# Shaping a minibinder against an antibiotic biosynthesis monooxygenase

Our target, an antibiotic biosynthesis monooxygenase: MTTDSSDSSDSSGPGSSADASVERVAPLPPFQPPYYVVVFTSLRTDEDAGYGETAGRMADLVREVPGFLGVESARTPGGLGITVSYFESEEAIAEWRRQVEHRAAQERGRAEWYESFSVHVSKVERSYGFVRE

Our starting minibinder, 91 residues long: MKKVTFEEIEKTEEKRHFRVKIEYDENKSFILELFVDKKKYFIQKELSNNGAEIRVIYPGSKKIFEKVKEKLIKLAKKYGLEENLELLKEI

In silico complex, binder last:
């Protein structure tokens, strides 16, 4: 499994596609199985003041969890959001959960931010990806 | 009105934090952040468009940072921000 390859350079045309690629948020490449995934899907309420600031602090914290592989998230203007986090081990997930629960205990408003949410934790046995040249 | 900002947020012996922000208009922006902490490398990207937000955070490497740096140099030249290239030297 390669993380970085220059063999695609032969298919590049001239021009601005390099600018577009740096400015693009793209799917993370598949990691080498086995690894673990946490899917957090949530619907925010209208009472979500402070959510962005807290989300930023959570991003800072997750980068320090040993075994963190990456995270992807998307959120609509209507409040629905999906966050998919990737970890090397169940121990890494447990450490991250402890940090999230500790932060939630310190910060008001988490129950006020969400109308509902779900969390799914799974082991990834197989993965694949595609990148158009 | 497009606005591009290159900024070094933190520089110590052990940590570097660099941010590039592109504001396409009042409803659309993109942020790229590069973090180095004791040889650990991270990349964070966020796109905001009309209230929709998309974000990724992932580990990088020195090799990946060099490729991103090459693209940022092209971006800086495109927008006439050659003075900001000095900030990229130490990443």
């Amino acid at each position: 499994m390669t993380t970085d390859s220059s063999d695609s350079s032969d298919s590049s045309g001239p021009g601005s596609s390099a600018d577009a690629s740096v400015e693009r948020v793209a799917p993370l490449p598949p990691f080498q199985p086995p690894y673990y995934v946490v899917v957090f899907t949530s619907l925010r309420t209208d009472e979500d003041a402070g959510y962005g600031e807290t989300a930023g602090r959570m991003a800072d914290l997750v980068r320090e969890v040993p075994g963190f592989l990456g995270v992807e998230s998307a959120r609509t203007p209507g409040g629905l959001g999906i966050t998919v986090s990737y970890f090397e081990s169940e121990e890494a997930i447990a450490e991250w959960r402890r940090q999230v629960e500790h932060r939630a205990a310190q910060e008001r408003g988490r129950a006020e931010w969400y109308e509902s949410f779900s969390v799914h934790v799974s082991k990834v046995e197989r993965s694949y990806g595609f990148v158009r040249e | 009105m497009k606005k591009v900002t290159f900024e070094e947020i933190e520089k110590t012996e052990e940590k570097r934090h660099f941010r590039v922000k592109i504001e396409y208009d009042e409803n659309k922006s993109f942020i790229l952040e590069l973090f180095v902490d004791k040889k650990k490398y991270f990349i964070q990207k966020e796109l905001s468009n009309n209230g929709a937000e998309i974000r990724v955070i992932y580990p990088g490497s020195k090799k990946i940072f060099e490729k991103v740096k090459e693209k940022l140099i092209k971006l800086a030249k495109k927008y006439g921000l050659e003075e900001n290239l000095e900030l990229l030297k130490e990443i």

The binder's fifth strand pairs with the target strand running from Val71 to Arg75. To one side lies the target helix bearing Ala59, Arg63 and Glu64, with Phe68 nearby. To the other lie target Ser21, Val22 and Glu23, followed by a loop carrying Val25 and Leu28.

Every structure and outcome here is a model's prediction, not a laboratory measurement. Each step mutates the incumbent, the best binder so far.

## 1. A52G + E53Q + K71R

On the fifth strand, Ala52 rests against target Pro77, and Glu53 pairs backbones with target Arg75. Helical Lys71 hydrogen-bonds to target Ser21 and touches Val22.

The mutations are predicted to be tolerated, without gain, so the incumbent stays. Glycine only grazes the target, while arginine reaches target Ala18. Glutamine keeps the pairing, which uses main-chain atoms.

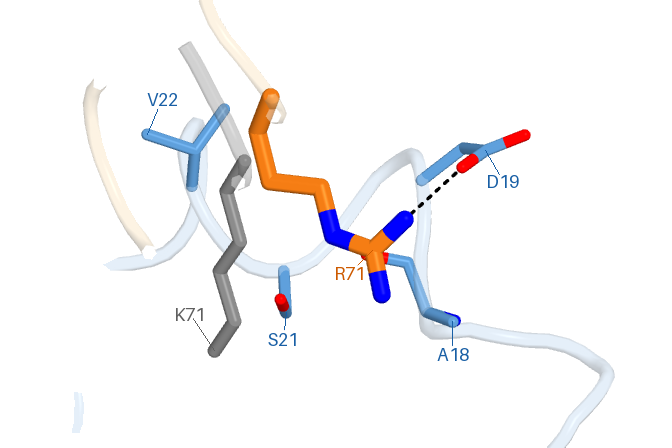
K71R near target Ala18, Ser21 and Val22, with the old side chain gray, the new one orange and the target blue. These views use one predicted model apiece and draw its polar contacts as dashes; the text follows the consensus of the predictions, so the two can differ.

## 2. L32R + F42G

Leu32, on the third strand, brushes target Val22. Phe42, on the fourth, lies against target Arg63 and Phe68.

Computed binding falls sharply, and the model cannot place the binder reliably. Losing the ring and putting a charge near a valine could each be costly, as could disruption of the fold.

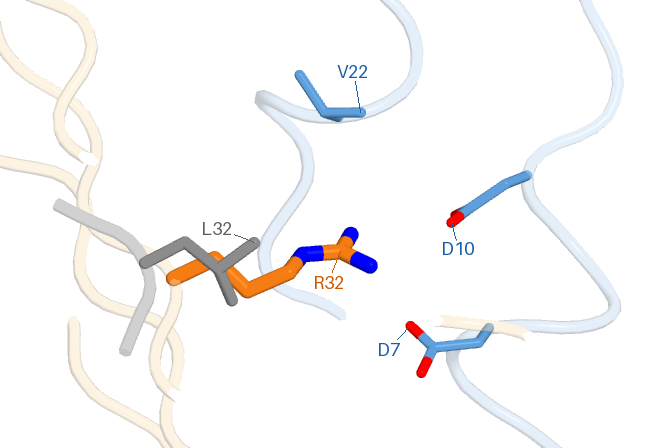
L32R near target Asp7, Asp10 and Val22.

## 3. L32K + N50S + A52L

Leu32 skims target Val22, while loop residue Asn50 and strand residue Ala52 sit by target Pro77.

This is predicted to be severely damaging, with no credible complex. Both positive replacements of Leu32 accompany a collapse, suggesting a need for a hydrophobic residue, though neither comes alone.

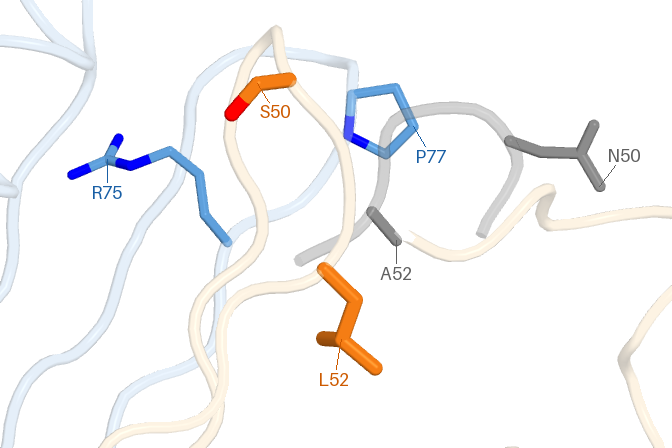
A52L and N50S near target Arg75 and Pro77.

## 4. F42D + V56L + K78Y

Phe42 meets target Arg63 and Phe68, and fifth-strand Val56 meets target Val25 and Glu72. Helical Lys78 has no lasting partner.

The modelled interface deteriorates drastically, leaving no dependable arrangement. The lost Phe42 ring is again a suspect, although leucine may also fit poorly at 56.

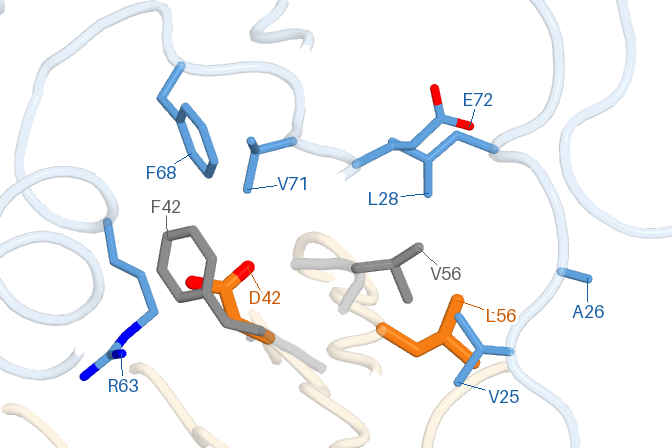
V56L and F42D near target Val25, Arg63, Phe68 and Glu72.

## 5. F30K + K71I + K74N

Third-strand Phe30 covers target Val22, Glu23 and Val25. On the helix, Lys71 bonds to target Ser21, and Lys74 grazes target Asp19.

The trio is predicted to impair binding. The binder shifts, Lys30 engages only target Glu23, and the Ser21 bond disappears. Uncovering the valines is a plausible cause.

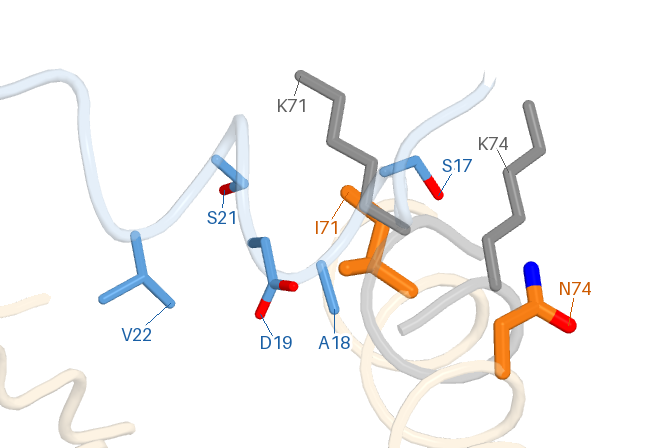
K71I and K74N near target Asp19, Ser21 and Val22.

## 6. K71T + K74M + L75H

Along the helix, Lys71 bonds to target Ser21, while Lys74 and Leu75 lightly touch target Asp19 and Glu23, respectively.

Computed binding holds level. The new side chains make almost no contact, but binder Tyr79 hydrogen-bonds to target Glu23. Lys71 seems dispensable, which strengthens the suspicion against F30K.

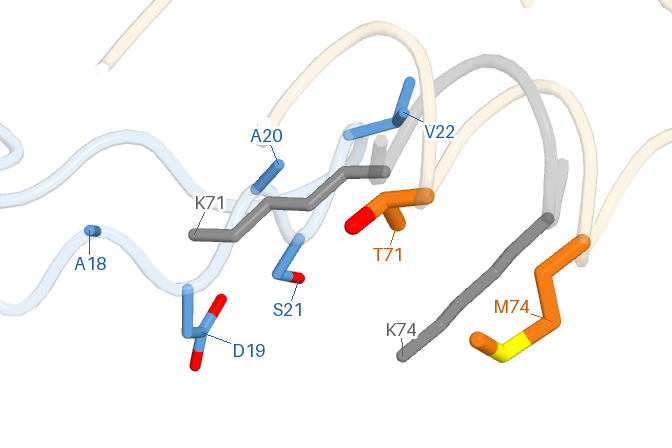
K71T and K74M near target Asp19, Ala20 and Ser21.

## 7. F35I + I54V + I57D

Third-strand Phe35 leans on target Arg63. On the fifth strand, Ile54 touches target Val25 and Ala74, and Ile57 nestles among target Ala59, Arg63, Phe68 and Val71.

The modelled interface is about as good as before. Ile35 and Val54 keep the same partners. Asp57 forms a salt bridge with target Arg63, perhaps offsetting its lost hydrophobic contact.

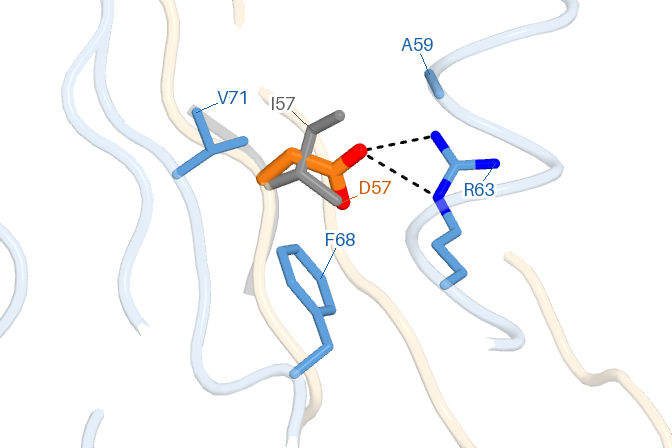
I57D near target Ala59, Arg63, Phe68 and Val71.

## 8. A52I + I57Q

Ala52 adjoins target Pro77, and Ile57 occupies the patch beside target Arg63.

Both together are predicted to be tolerated. Ile52 makes only glancing contact. Gln57 hydrogen-bonds to target Arg63 and stays paired with Val71, so a polar partner for the arginine again appears to compensate.

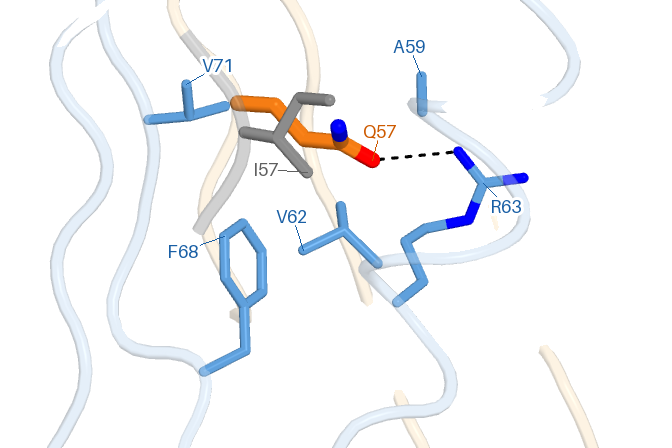
I57Q near target Arg63, Phe68 and Val71.

## 9. E46D + E53K + P59T

Fourth-strand Glu46 brushes target Val25, Glu53 pairs with target Arg75, and Pro59, further along the fifth strand, touches target Leu69.

Computed binding hardly moves. The pairing at 53 survives charge reversal. Threonine, which has the backbone NH that proline lacks, extends the pairing to target Leu69, but without overall benefit.

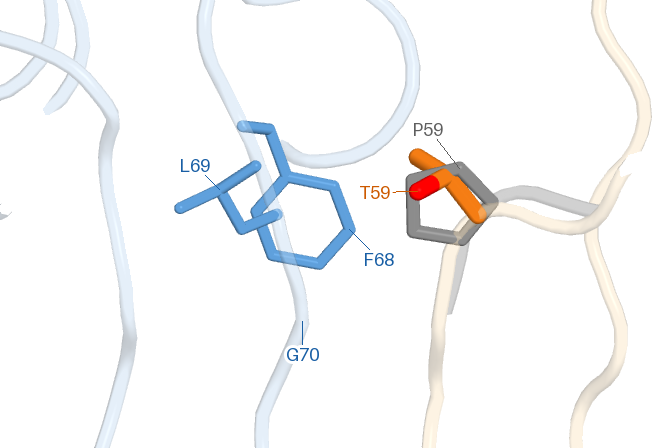
P59T near target Phe68, Leu69 and Gly70.

## 10. Y58V + K67Y + K74L

Fifth-strand Tyr58 rests on target Leu28. On the helix, Lys67 has no regular partner, and Lys74 skims target Asp19.

The predicted effect is neutral. Valine still reaches target Leu28, so a ring seems unnecessary, and the new helix residues scarcely meet the target.

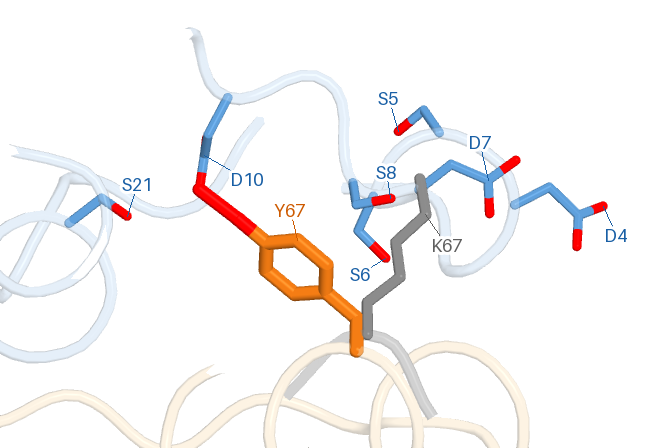
K67Y near target Asp7, Asp10 and Ser21.

## 11. F35Y + E53K + Y58E

Phe35, Glu53 and Tyr58 contact target Arg63, Arg75 and Leu28, respectively.

The modelled interface neither improves nor deteriorates. Each replacement keeps its partner, with even glutamate lying against the leucine, suggesting that these positions are permissive.

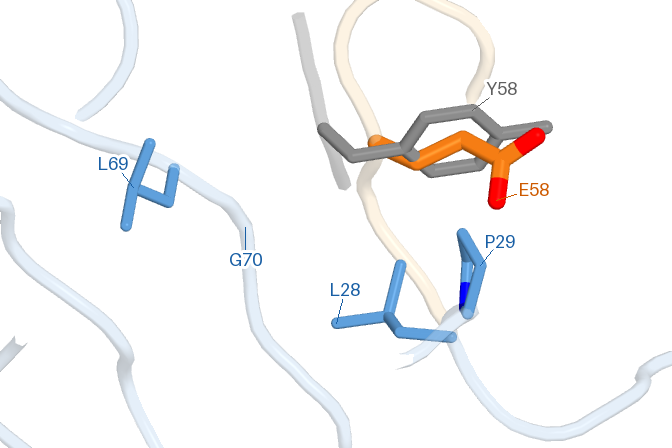
Y58E near target Leu28, Pro29 and Leu69.

## 12. Y24M + F35H + K74R

Second-strand Tyr24 hydrogen-bonds to target Glu23, Phe35 flanks target Arg63, and Lys74 grazes target Asp19.

Computed binding is essentially unchanged. Met24 loses the hydrogen bond, but His35 gains one to target Arg63, and binder Lys2 forms a salt bridge with target Glu23. Gains and losses may cancel.

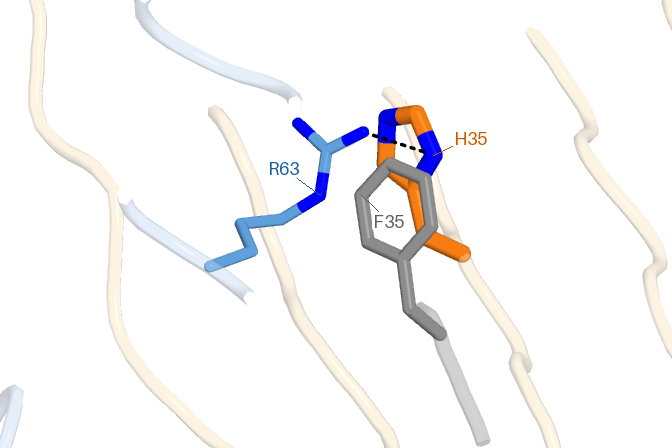
F35H beside target Arg63.

## 13. Q44F + E53D

Fourth-strand Gln44 lightly touches target Ala59 and Arg63, and Glu53 pairs with target Arg75.

This is predicted to be tolerated, though the starting design remains the incumbent. The binder shifts, bringing Phe44 and Phe35 onto target Ala55, apparently trading old contacts for comparable ones. Asp53 stays paired.

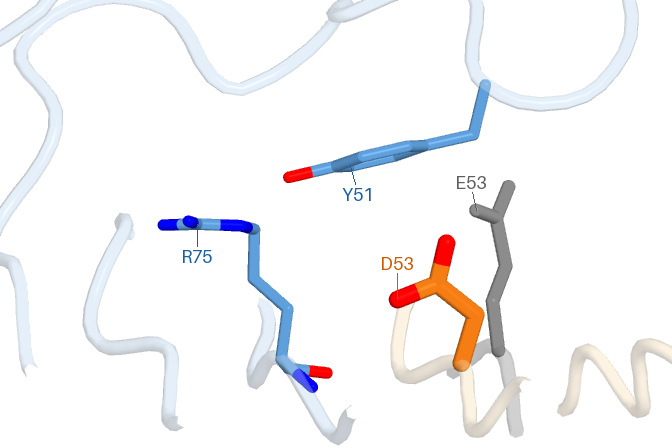
E53D near target Tyr51 and Arg75.

## 14. I54V + Y58R

Both sit on the pairing strand, Ile54 against target Val25 and Ala74, and Tyr58 against target Leu28.

The modelled interface improves, and this becomes the incumbent. Val54 keeps its partners, while Arg58 only brushes the target. Elsewhere, binder Lys15 forms a salt bridge with target Glu64, and binder Lys45 and Val56 settle onto target Val25 and Leu28. The gain may be indirect, since the mutated residues' own contacts do not explain it.

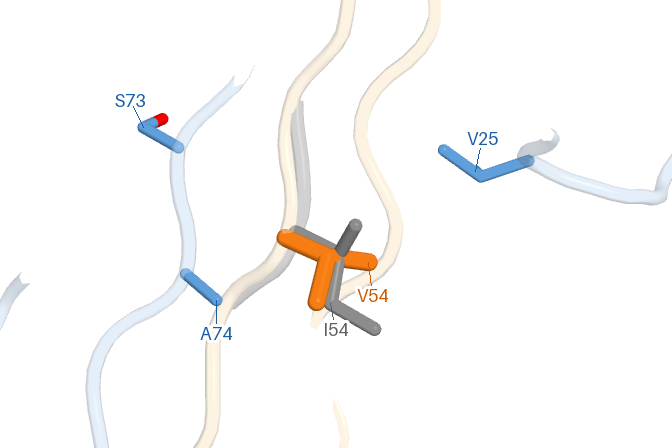
I54V near target Val25, Ser73 and Ala74.

## 15. R55S + K71D

Arg55 pairs backbones with target Ser73, and Lys71 now just rests on target Val22.

Computed binding stays level, so neither mutation is kept. Both contacts persist, suggesting that neither needs a long, positive side chain.

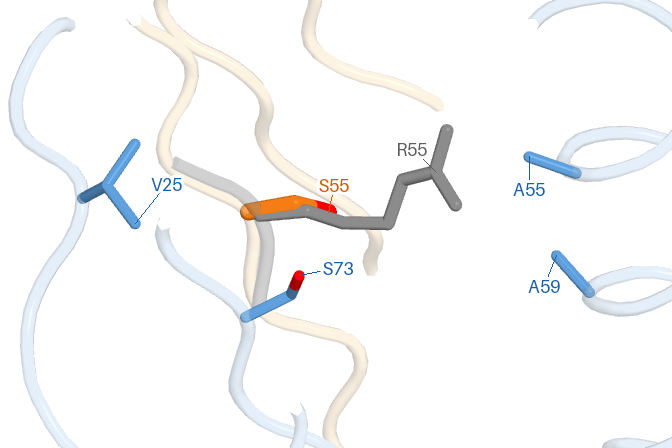
R55S near target Val25, Ala59 and Ser73.

## 16. F35I + I57E + L75Y

Phe35 and Ile57 both contact target Arg63, the latter also meeting Ala59, Phe68 and Val71. Leu75 grazes target Glu23.

The combination is predicted to be damaging. Tyr75 hydrogen-bonds to target Glu23, and Glu57 forms a salt bridge with target Arg63, but loses its hydrophobic contacts as Ile35 draws away. Thinner packing may be responsible, although similar mutations are tolerated in step 7.

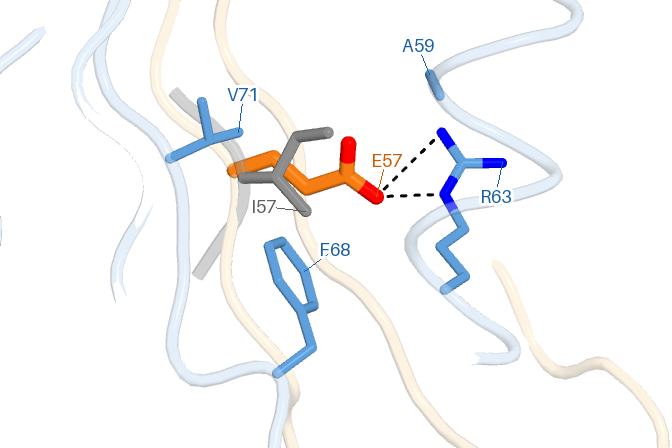
I57E near target Ala59, Arg63, Phe68 and Val71.

## 17. V68M + K71D + L75Y

On the helix, Val68 skims target Val22, Lys71 rests on it, and Leu75 brushes target Glu23.

Computed binding goes up, giving a new incumbent. Met68 touches only lightly, Asp71 hydrogen-bonds to target Ser21, and Tyr75 spreads across target Ala18, Asp19, Val22 and Glu23, bonding to the last. That broader footprint may explain the gain. Yet K71D and L75Y each appear earlier without benefit, so the credit belongs to the combination.

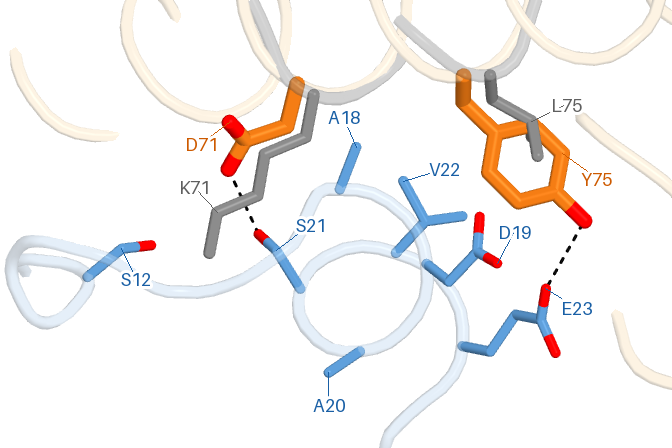
K71D and L75Y near target Ala18, Asp19, Ser21, Val22 and Glu23.

## What this target wants

The best design overall carries I54V + Y58R + V68M + K71D + L75Y and is predicted to bind better than the starting one.

Its sequence: MKKVTFEEIEKTEEKRHFRVKIEYDENKSFILELFVDKKKYFIQKELSNNGAEVRVIRPGSKKIFEKMKEDLIKYAKKYGLEENLELLKEI

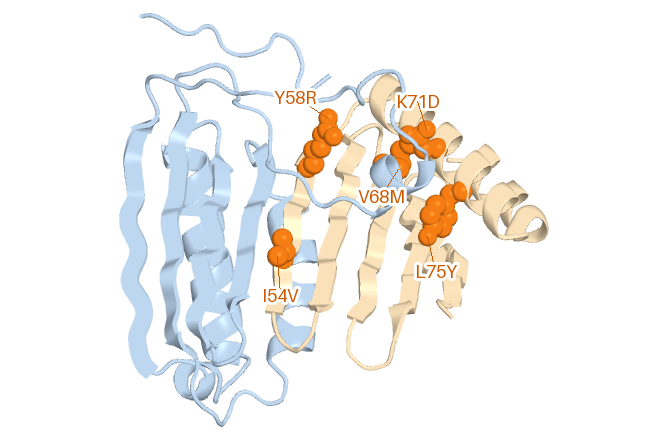
The final complex, with the target pale blue, the binder pale orange and side chains differing from the start as orange spheres.

The predictions favor a binder strand that pairs with target Val71, Ser73 and Arg75. Binder positions 53 and 55 contribute backbone and accept other side chains, while valines at 54 and 56 cover target Val25. Position 58 is permissive, with arginine in the best design.

Around target Arg63 and Phe68, they favor keeping binder Phe42, Phe35 and Ile57. The last two accept some polar replacements, but without predicted gain.

Around target Val22, they favor hydrophobic Phe30 and Leu32 on the binder, together with a helix offering Asp71 to target Ser21 and Tyr75 to target Glu23.

They argue against positive charges at binder positions 30 and 32, against removing the Phe42 ring, and against assuming that a new salt bridge repays lost packing. Each warning rests on mutations made in groups.